# Reading a nanobody's grip on a Vibrio antirestriction protein

## How the starting design sits

Q: What is the target, and what is the binder?

A: The target is an antirestriction protein from Vibrio, or possibly one domain of it. Proteins of this kind help incoming DNA escape a bacterium's restriction enzymes. The binder is a nanobody, a single antibody domain with three variable loops, CDR1 to CDR3. Residues are counted straight along each chain, not by an antibody numbering scheme.

Target sequence: MIVPSKDRLDFLPSMCGTKKSNFNLFEANLYRLAENKITGYSGSYWEFCKHETSIGTAYWLYPNLGDVELTQADNWFHEVVKDETAGIALSLMMLNLFIWYWHDKQDSELQRHYQNRYDALREYALTRSDADTIFRFLD

Starting binder sequence: EVQLVESGGGLVQAGGSLRLFCAASGFTFDDYFMAWLRQAPGKRREWVALISPSGRTLYADSVKDRFTISRDNAKNTVSLQMNSLKPEDTAIYFCARSQLFYFDLWGQGTQVTVSS

Backbone model:
Amino acid sequence: MIVPSKDRLDFLPSMCGTKKSNFNLFEANLYRLAENKITGYSGSYWEFCKHETSIGTAYWLYPNLGDVELTQADNWFHEVVKDETAGIALSLMMLNLFIWYWHDKQDSELQRHYQNRYDALREYALTRSDADTIFRFLD
Amino acid sequence: EVQLVESGGGLVQAGGSLRLFCAASGFTFDDYFMAWLRQAPGKRREWVALISPSGRTLYADSVKDRFTISRDNAKNTVSLQMNSLKPEDTAIYFCARSQLFYFDLWGQGTQVTVSS
């Protein structure tokens, strides 16, 4: 579900923790990842999305670009996909990288926070019709 | 006083190897991810390799299996071993301090030129 305009200010604090430096860091890194994985990416408006799962709220973002060319050479992935498919894949990758980041910083509370966000989004992604595409990119 | 200084660049024939070094000073090196980026003429600066404080690594697709990033926390150095070099690897290579893909300090760069 796309988050309504009135709730957008609360989205990143809910996804990334309430400290401004933390959610700004997540957002900056996500856009850099998009520059790397989406052919020709030069910025866009990003939709904020959430969905309730049995293990918590899944949060993700996607660039409002329509179909995009998404690449991951490690997996021989090079496909045109819908923008939300790319967004979920990149959000999962970034959440996983942030588990790593906070583990290396020895912050077990933030590591656990990002683990919980990753697990919820993964649970949701497995229910989607595009699950195969998402997980082939991440593989 | 906070600085990164790259070295080891030069001219090399395609298929050859080169090792870049970066010396860090003025900050707590062990707390940061370190990275190599490169900028070819007329292109944007792109990240090449990333290494966490604990030594975990991530590589750009174009260099995976050819380049190896490593760090020595006792000496405050990071290095990039570049094997099987191609003309498209020609660029200025920058060492950077990072928070994943967010780079907040980098050096002057070292030129790598790969001739065919």

Q: How does the starting design sit on the target?

A: Every structure and binding effect described here is computed, not measured, and any of them may be mistaken. In the model, all three loops meet a helical surface. In CDR1, the binder's Phe33 lies on the target's Trp100 and Tyr101. In CDR2, Ser52 and Ser54 hydrogen-bond to the target's Asp104, Pro53 packs against that same residue, and Arg56 rests on Trp100. CDR3 supplies Gln99, Leu100, Phe101 and Tyr102, which cover a patch that includes the target's Leu25, Asn29, Arg32, Leu97, Phe98 and Tyr101. At the edge, the binder's framework residue Lys64 forms a salt bridge with the target's Asp74.

## CDR2 and CDR3 against the helices

Q: The first round combines P53I in CDR2 with Q99E in CDR3. Pro53 packs on the target's Asp104; Gln99 packs on Leu25 and Tyr101, hydrogen-bonds to Tyr101, and makes a backbone hydrogen bond to Asn29. Does the variant gain or lose affinity compared with the parent?

A: It is predicted to gain affinity, so both substitutions carry forward. Ile53 adds a backbone hydrogen bond to Asp104 and also packs on Lys105. Glu99 keeps its packing and its backbone bond but gives up the side-chain bond to Tyr101. The greasy bulk of isoleucine probably helps, though the pair was tested together and the credit can't be divided.

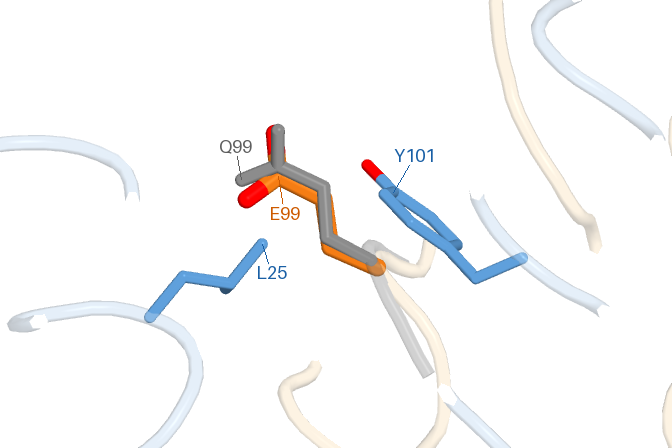
Close-up of Q99E with the target's Leu25 and Tyr101; the old side chain is gray, the new one orange and the target's residues blue. In every panel, a dashed line is a polar contact in that particular model; the text goes by what most predictions agree on, which may be fewer bonds.

Q: Next come S54N in CDR2 and L100Y in CDR3. Ser54 bonds to Asp104 through both backbone and side chain, while Leu100 packs on the target's Leu97, Phe98, Trp100 and Tyr101. Relative to the parent, would this pair be expected to raise or lower binding?

A: Lower it, most likely, so the parent stays. Asn54 keeps a side-chain bond to Asp104 but loses the backbone one, and Ile53 loses its backbone bond there too. Tyr100 gains a hydrogen bond to the backbone of Leu97 and leaves Trp100. Arg56 picks up a salt bridge with Asp104, which evidently doesn't make up the difference. The lost backbone bonds are a plausible cause.

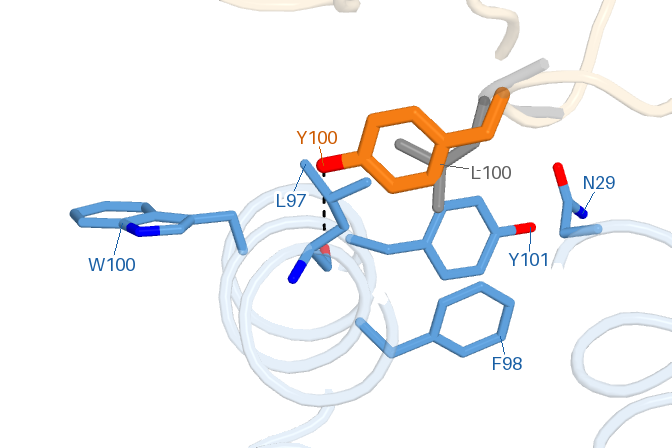
Close-up of L100Y with the target's Asn29, Leu97, Phe98, Trp100 and Tyr101.

Q: This round stays within CDR3, with E99L and F101R. Glu99 packs on Leu25 and Tyr101 and makes a backbone bond to Asn29; Phe101 also makes a backbone bond to Asn29 and packs on the target's Arg32 and Leu97. Does the variant hold on to the target more tightly?

A: Seemingly not; its predicted grip loosens by a large margin, and the parent is kept. The model gives no trustworthy placement for the new side chains, so there are no contacts to compare. One likely problem is that Arg101 brings a positive charge to a spot beside the target's Arg32, but Leu99 may share the blame.

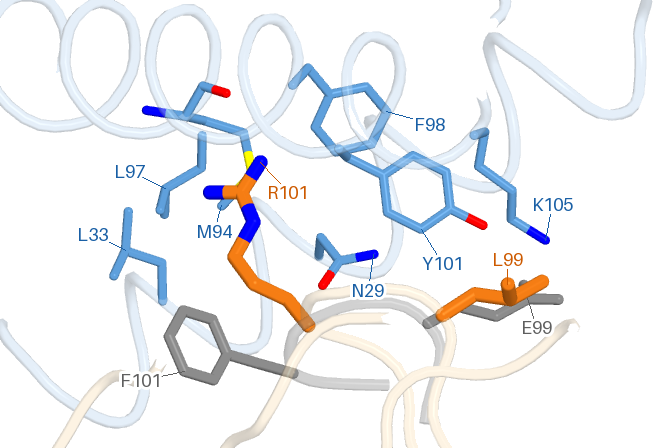
Close-up of E99L and F101R, laid onto the earlier design's pose, near the target's Asn29, Leu97, Phe98, Tyr101 and Lys105.

## CDR1 and the loops beside it

Q: Here F33I in CDR1 joins E99D in CDR3. Phe33 packs on the target's Trp100, Tyr101 and Asp104, and Glu99 has the same contacts as before. Does the pair improve binding to the target?

A: No, it is predicted to make binding much worse, and the parent stands. Again the model can't settle on a reliable arrangement, so the contacts explain nothing directly. Isoleucine lacks the aromatic ring that Phe33 lays against Trp100 and Tyr101, which may matter, but the round doesn't separate it from the shorter Asp99.

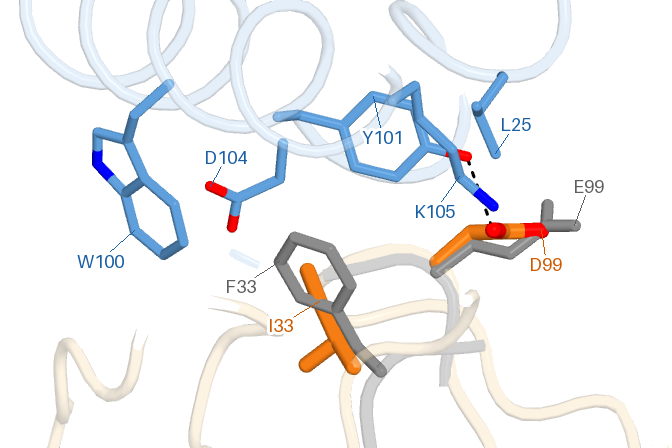
Close-up of F33I and E99D with the target's Leu25, Trp100, Tyr101, Asp104 and Lys105.

Q: Assume S52L and I53E in CDR2 are introduced with F103V in CDR3. Ser52 packs on Trp100 and hydrogen-bonds to Asp104; Ile53 makes its backbone bond to Asp104 and packs on Asp104 and Lys105; Phe103 has no lasting contact with the target. Is binding predicted to drop?

A: Yes, it is predicted to drop, and the parent is unchanged. Leu52 packs on Asp104 but has no side-chain hydrogen bond to offer, a likely cost. Glu53 forms a salt bridge with Lys105 while losing its hold on Asp104. Val103 touches nothing steadily, just like the residue it replaces.

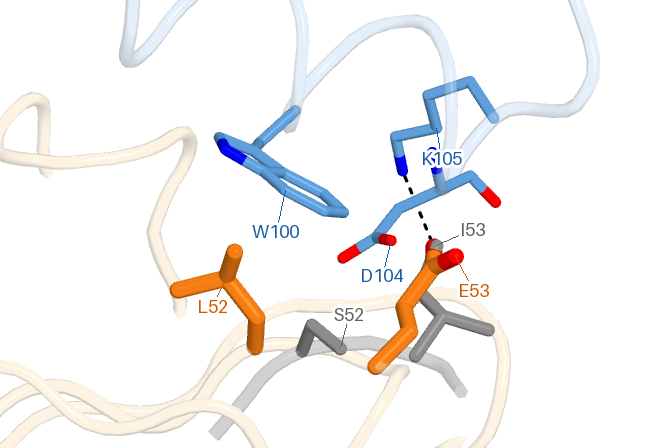
Close-up of S52L and I53E with the target's Trp100, Asp104 and Lys105.

Q: Now CDR3 takes L100N and Y102A. Leu100 packs on Leu97, Phe98, Trp100 and Tyr101, whereas Tyr102 only grazes the target's Ala28 and Asn29. Would these substitutions strengthen how the binder grips the target?

A: No, they are predicted to weaken the grip severely, and neither is kept. No dependable pose emerges, so the new contacts are unknown. Alanine removes the aromatic ring at 102 and asparagine removes a greasy side chain at 100; lost packing is a reasonable suspicion, without showing which change costs more.

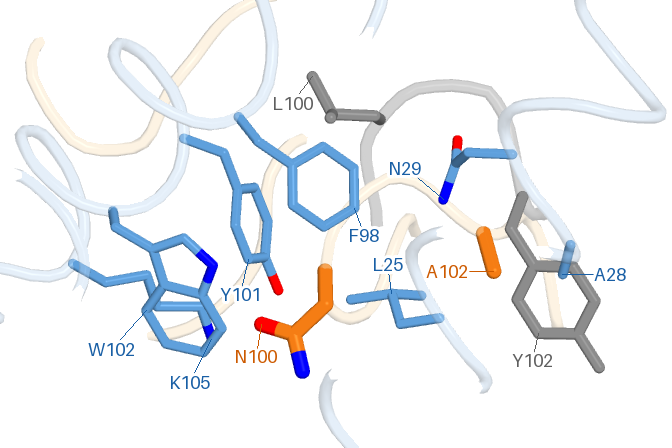
Close-up of L100N and Y102A, laid onto the earlier design's pose, near the target's Ala28, Asn29, Phe98 and Tyr101.

Q: Three substitutions arrive together: S52R and S54A in CDR2, and Y102H in CDR3. Ser52 packs on Trp100 and bonds to Asp104, Ser54 bonds to Asp104 through backbone and side chain, and Tyr102 makes only light contact with Ala28 and Asn29. Does the variant gain or lose affinity compared with the parent?

A: It is predicted to lose a great deal, so the parent remains. Arg52 looks good on paper, with a salt bridge to Asp104 and a hydrogen bond to the backbone of Trp100, and His102 packs on Leu25. But Ala54 scarcely meets Asp104, since alanine has no polar group to replace serine's, and Ile53 loses its backbone bond. These losses may contribute, though they don't fully account for so large a fall.

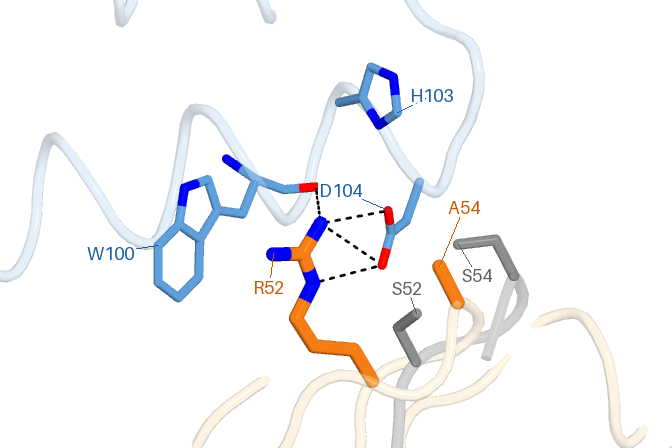
Close-up of S52R and S54A with the target's Trp100, His103 and Asp104.

Q: F33Y is tested alone in CDR1, where Phe33 packs on Trp100, Tyr101 and Asp104. Relative to the parent, would it be expected to raise or lower binding?

A: Neither; it would likely leave binding about where it was, and the parent keeps Phe33. Tyr33 gains a hydrogen bond to Asp104 and still packs on Tyr101 and Asp104, but no longer on Trp100. Meanwhile Ser52, Ile53 and Ser54 each lose a hydrogen bond to Asp104. Gains and losses probably offset each other.

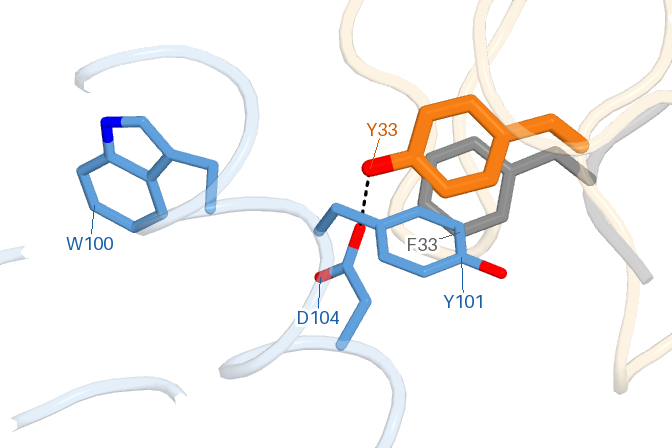
Close-up of F33Y with the target's Trp100, Tyr101 and Asp104.

## CDR2 over Trp100 and Asp104

Q: L58E, near the end of CDR2, is paired with E99A in CDR3. Leu58 packs on Trp100; Glu99 packs on Leu25 and Tyr101 and makes its backbone bond to Asn29. Does the variant hold on more tightly?

A: Seemingly not; its grip is predicted to loosen greatly, and the parent is retained. With no reliable pose, the cause must be guessed. Glu58 puts a charge where a greasy side chain met an aromatic one, which is probably unfavorable, but Ala99 also discards most of a contacting side chain.

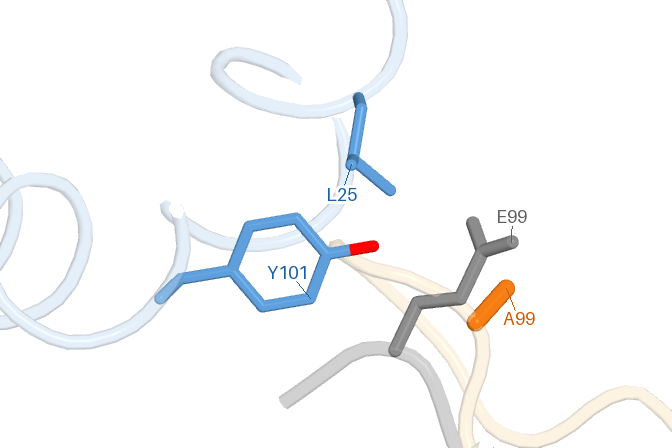
Close-up of E99A, laid onto the earlier design's pose, near the target's Leu25 and Tyr101.

Q: This round brings L58Y in CDR2 together with E99D and Y102S in CDR3. Leu58 sits on Trp100, Glu99 on Leu25 and Tyr101 with its backbone bond to Asn29, and Tyr102 lightly on Ala28 and Asn29. Does the trio improve binding?

A: No, it is predicted to make binding worse, and the parent holds. Tyr58 packs on Leu97 instead of Trp100. Asp99 gains a hydrogen bond to Tyr101 and a salt bridge with Lys105, yet loses the backbone bond to Asn29. Ser102 hardly meets the target, and Ile53 again drops its backbone bond to Asp104. The missing backbone bonds may outweigh the new charge pairing.

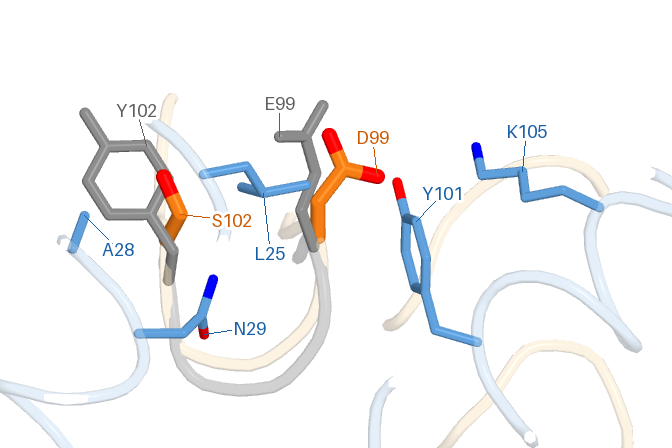
Close-up of E99D and Y102S with the target's Leu25, Ala28, Asn29, Tyr101 and Lys105.

Q: Assume F29D in CDR1 and I53S in CDR2 are introduced. Phe29 has no steady contact with the target, while Ile53 bonds to Asp104 through its backbone and packs on Asp104 and Lys105. Is binding predicted to drop?

A: Yes, a drop is predicted, so the parent continues. Ser53 makes only slight contact with Asp104, and Ser54 loses its backbone bond there. Serine is smaller than isoleucine and less greasy, so weaker packing is a likely factor. Asp29 still touches nothing steadily; any effect it has wouldn't show in the contacts.

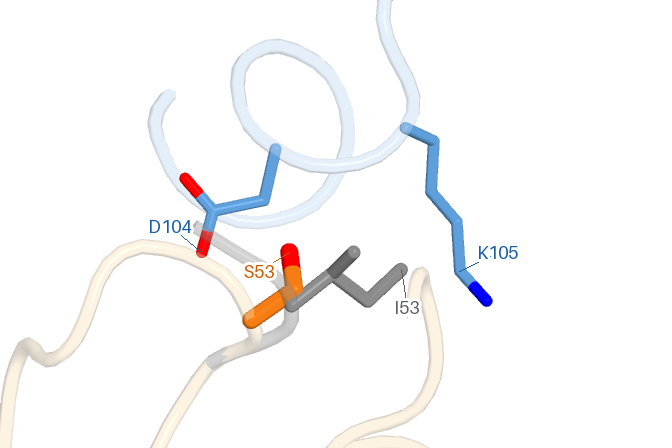
Close-up of I53S with the target's Asp104 and Lys105.

Q: R56W is a single substitution in CDR2, where Arg56 packs on Trp100. Would it strengthen how the binder grips the target?

A: Yes, it is predicted to strengthen binding, and Trp56 joins the parent. The new side chain packs on both Trp100 and Asp104 and hydrogen-bonds to Asp104. A broad aromatic surface against the target's own tryptophan is a sensible explanation, and because nothing else changed, the predicted gain belongs to this substitution.

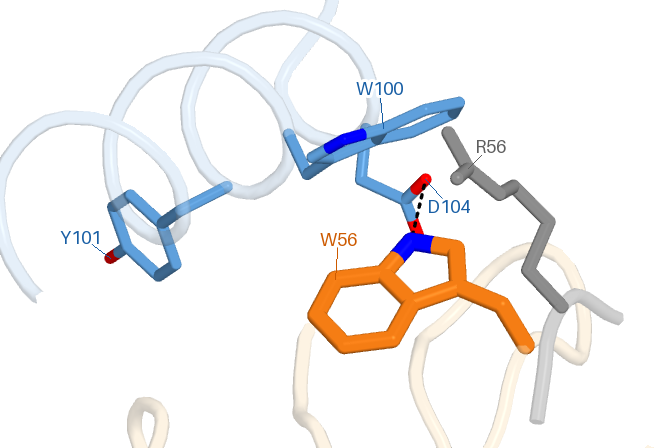
Close-up of R56W with the target's Trp100, Tyr101 and Asp104.

Q: S54F in CDR2 now comes with L100I and F101M in CDR3. Ser54 makes its two kinds of bond to Asp104, Leu100 packs on Asn29, Phe98 and Tyr101, and Phe101 makes a backbone bond to Asn29 and packs on Arg32. Does the variant gain or lose affinity compared with the parent?

A: It is predicted to lose affinity heavily, and the parent is untouched. The model offers no firm pose to read. Phenylalanine can't supply the side-chain hydrogen bond that Ser54 makes to Asp104, a likely weakness, but the other two changes can't be cleared.

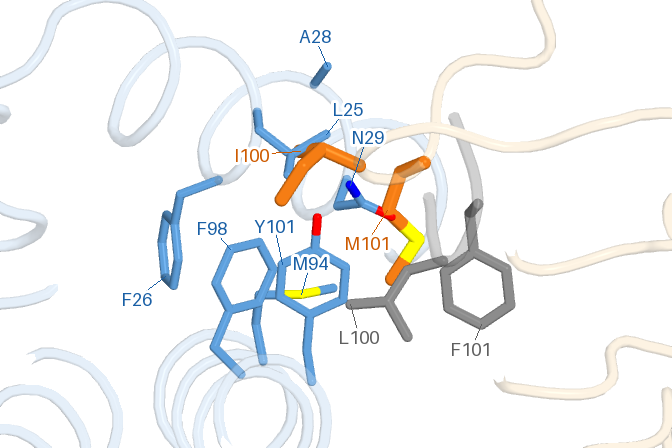
Close-up of L100I and F101M, laid onto the earlier design's pose, near the target's Leu25, Ala28, Asn29, Phe98 and Tyr101.

## The far end of CDR3

Q: F101L and F103E sit close together in CDR3. Phe101 makes a backbone bond to Asn29 and packs on Arg32; Phe103 only brushes Arg32. Relative to the parent, would the pair be expected to raise or lower binding?

A: Raise it, most likely, and both substitutions are carried forward. Leu101 keeps the earlier contacts and adds packing on the target's Leu33. Glu103 forms a salt bridge with Arg32, an attraction of opposite charges that probably helps. Tyr102 moves off Leu25 and onto Ala28 and Arg32. The two changes share the credit.

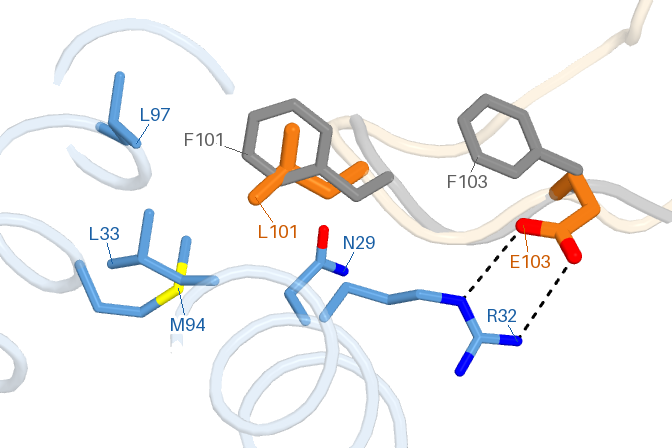
Close-up of F101L and F103E with the target's Asn29, Arg32, Leu33, Met94 and Leu97.

Q: I53L in CDR2 is combined with L100Q and Y102F in CDR3. Ile53 bonds to Asp104 through its backbone and packs on Asp104 and Lys105; Leu100 packs on Asn29, Met94, Leu97, Phe98 and Tyr101; Tyr102 packs on Ala28 and Arg32 with a backbone bond to Asn29. Does the variant hold on more tightly?

A: Seemingly yes, by prediction, and all three become part of the parent. Gln100 hydrogen-bonds to the backbones of the target's Lys20 and Asn22, and packs on Ser21, Asn22, Leu25, Phe98, Tyr101 and Trp102. Its own backbone bonds to Asn29 and Tyr101. Phe102 packs on Leu25, Ala28, Asn29 and Arg32, while Leu53 keeps its hold on Asp104. Glutamine's polar end suits exposed backbone, a probable but not isolated source of the gain.

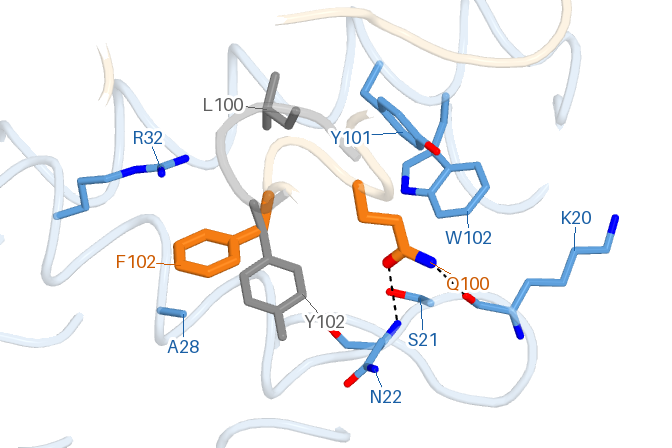
Close-up of L100Q and Y102F, with the old binder laid onto the new pose, near the target's Lys20, Ser21, Asn22, Ala28, Arg32, Tyr101 and Trp102.

Q: L53S and W56R in CDR2 accompany Q100L in CDR3. Leu53 bonds to Asp104 through its backbone and packs on it, Trp56 packs on Trp100, and Gln100 has the wide set of contacts just described. Does this trio improve binding?

A: No, it is predicted to make binding far worse, and the parent stays. Ser53 and Arg56 still pack on Asp104 and Trp100 respectively, but Ser53 has no backbone bond. Leu100 packs on Asn29, Leu97, Phe98 and Tyr101 and loses touch with Lys20, Ser21, Asn22 and Trp102. Leucine can't form glutamine's side-chain hydrogen bonds, which is likely part of the cost.

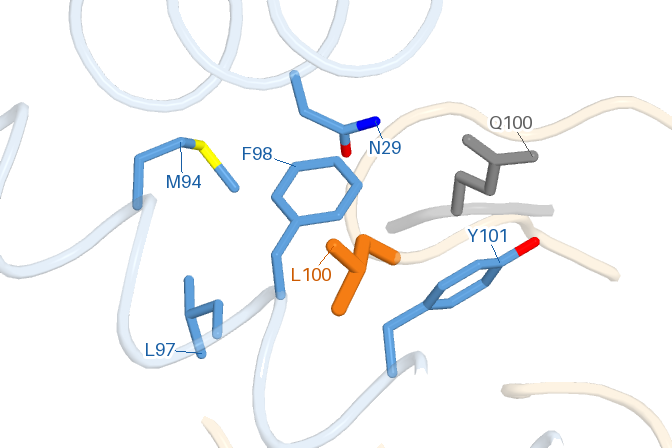
Close-up of Q100L, with the old binder laid onto the new pose, near the target's Asn29, Met94, Leu97, Phe98 and Tyr101.

Q: Assume L53Y in CDR2 and F102L in CDR3 are introduced. Leu53 holds Asp104 through backbone bond and packing, and Phe102 packs on Leu25, Ala28, Asn29 and Arg32. Is binding predicted to drop?

A: Yes, it is predicted to drop sharply, and the parent is kept. No convincing pose is available. Leu102 is greasy but not aromatic, so the flat ring of Phe102 may be what is missed; the larger, more polar Tyr53 could be equally responsible.

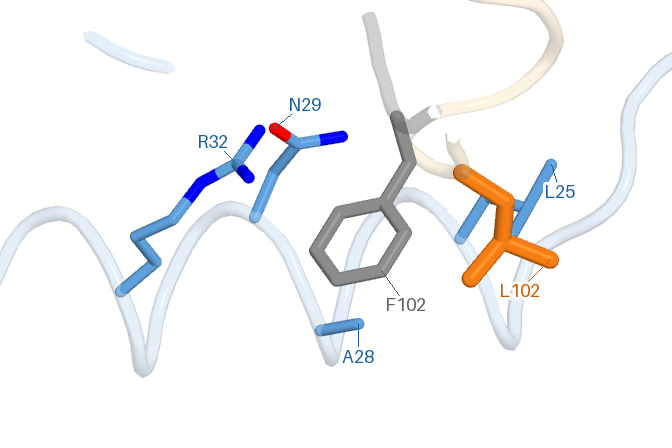
Close-up of F102L, laid onto the earlier design's pose, near the target's Leu25, Ala28, Asn29 and Arg32.

Q: F33W in CDR1 is joined by Q100H in CDR3. Phe33 packs on Tyr101 and Asp104, and Gln100 bonds to the backbones of Lys20 and Asn22 amid its broad packing. Would these substitutions strengthen the grip?

A: No, they are predicted to weaken it greatly, and the parent is unchanged. Trp33 keeps its packing and gains a hydrogen bond to Asp104. His100 keeps the bond to the backbone of Lys20 but loses the one to Asn22, along with packing on Phe98. Ser54 also loses its backbone bond to Asp104. Most contacts survive, so they only partly explain such a large predicted loss.

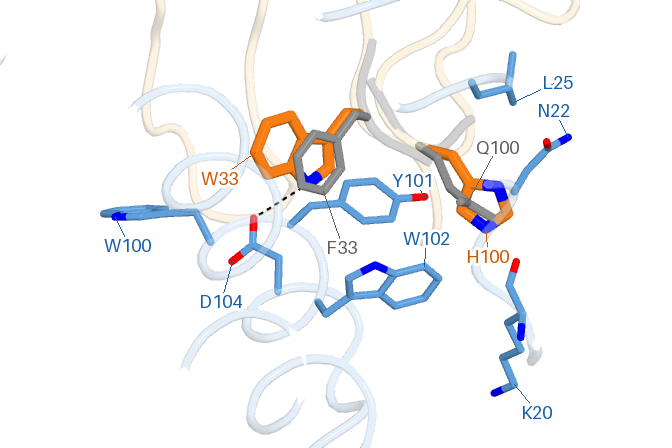
Close-up of F33W and Q100H with the target's Lys20, Asn22, Leu25, Trp100, Tyr101, Trp102 and Asp104.

## The assembled interface

Q: Which design is the overall best?

A: It is the parent that emerged from the round of I53L, L100Q and Y102F, and it is predicted to bind far better than the starting design. Compared with the start, it carries Leu53, Trp56, Glu99, Gln100, Leu101, Phe102 and Glu103.

Final binder sequence: EVQLVESGGGLVQAGGSLRLFCAASGFTFDDYFMAWLRQAPGKRREWVALISLSGWTLYADSVKDRFTISRDNAKNTVSLQMNSLKPEDTAIYFCARSEQLFEDLWGQGTQVTVSS

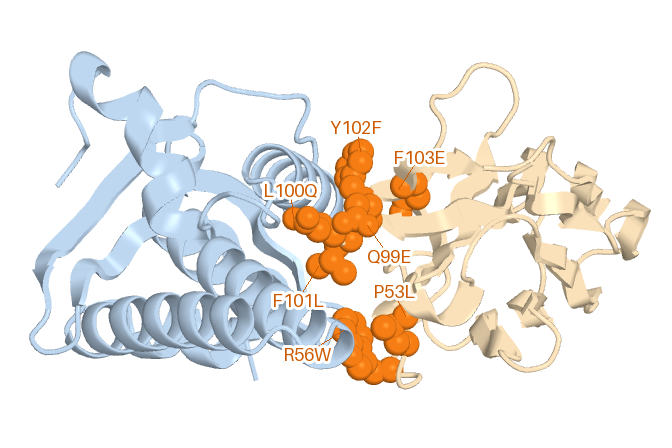
The whole final complex, with the target pale blue, the binder pale orange, and the side chains that differ from the start shown as orange spheres.

## What this target wants from a binder

Q: Which positions carry the interface, and what does each need?

A: The predictions favor a CDR2 built around the target's Asp104 and Trp100. Serines at 52 and 54 hydrogen-bond to Asp104, and every round replacing either one is predicted to do worse. Position 53 favors a mid-sized greasy residue, isoleucine or leucine; glutamate, serine and tyrosine all appear in losing combinations. Tryptophan at 56 has the clearest support, because it was tested alone. Leucine at 58 also looks worth keeping.

In CDR1, position 33 favors an aromatic residue. Phenylalanine and tyrosine come out about level, while isoleucine and tryptophan appear only in combinations that fall badly.

In CDR3, the best design uses Glu99 over Leu25 and Tyr101, Gln100 reaching the backbones of Lys20 and Asn22, Leu101 among greasy neighbors, Phe102 lying along Leu25 to Arg32, and Glu103 paired with the positive Arg32.

Q: What is best avoided?

A: The predictions argue against a positive charge at 101, beside Arg32, a negative charge at 58, over Trp100, and the loss of the aromatic ring at 102. They also caution against trusting a single attractive new contact: several variants gain a salt bridge or hydrogen bond and still fare worse, often while backbone bonds to Asp104 or Asn29 disappear. Most of these lessons come from substitutions made together, so apart from those at 56 and 33 they are best treated as leads to test one at a time.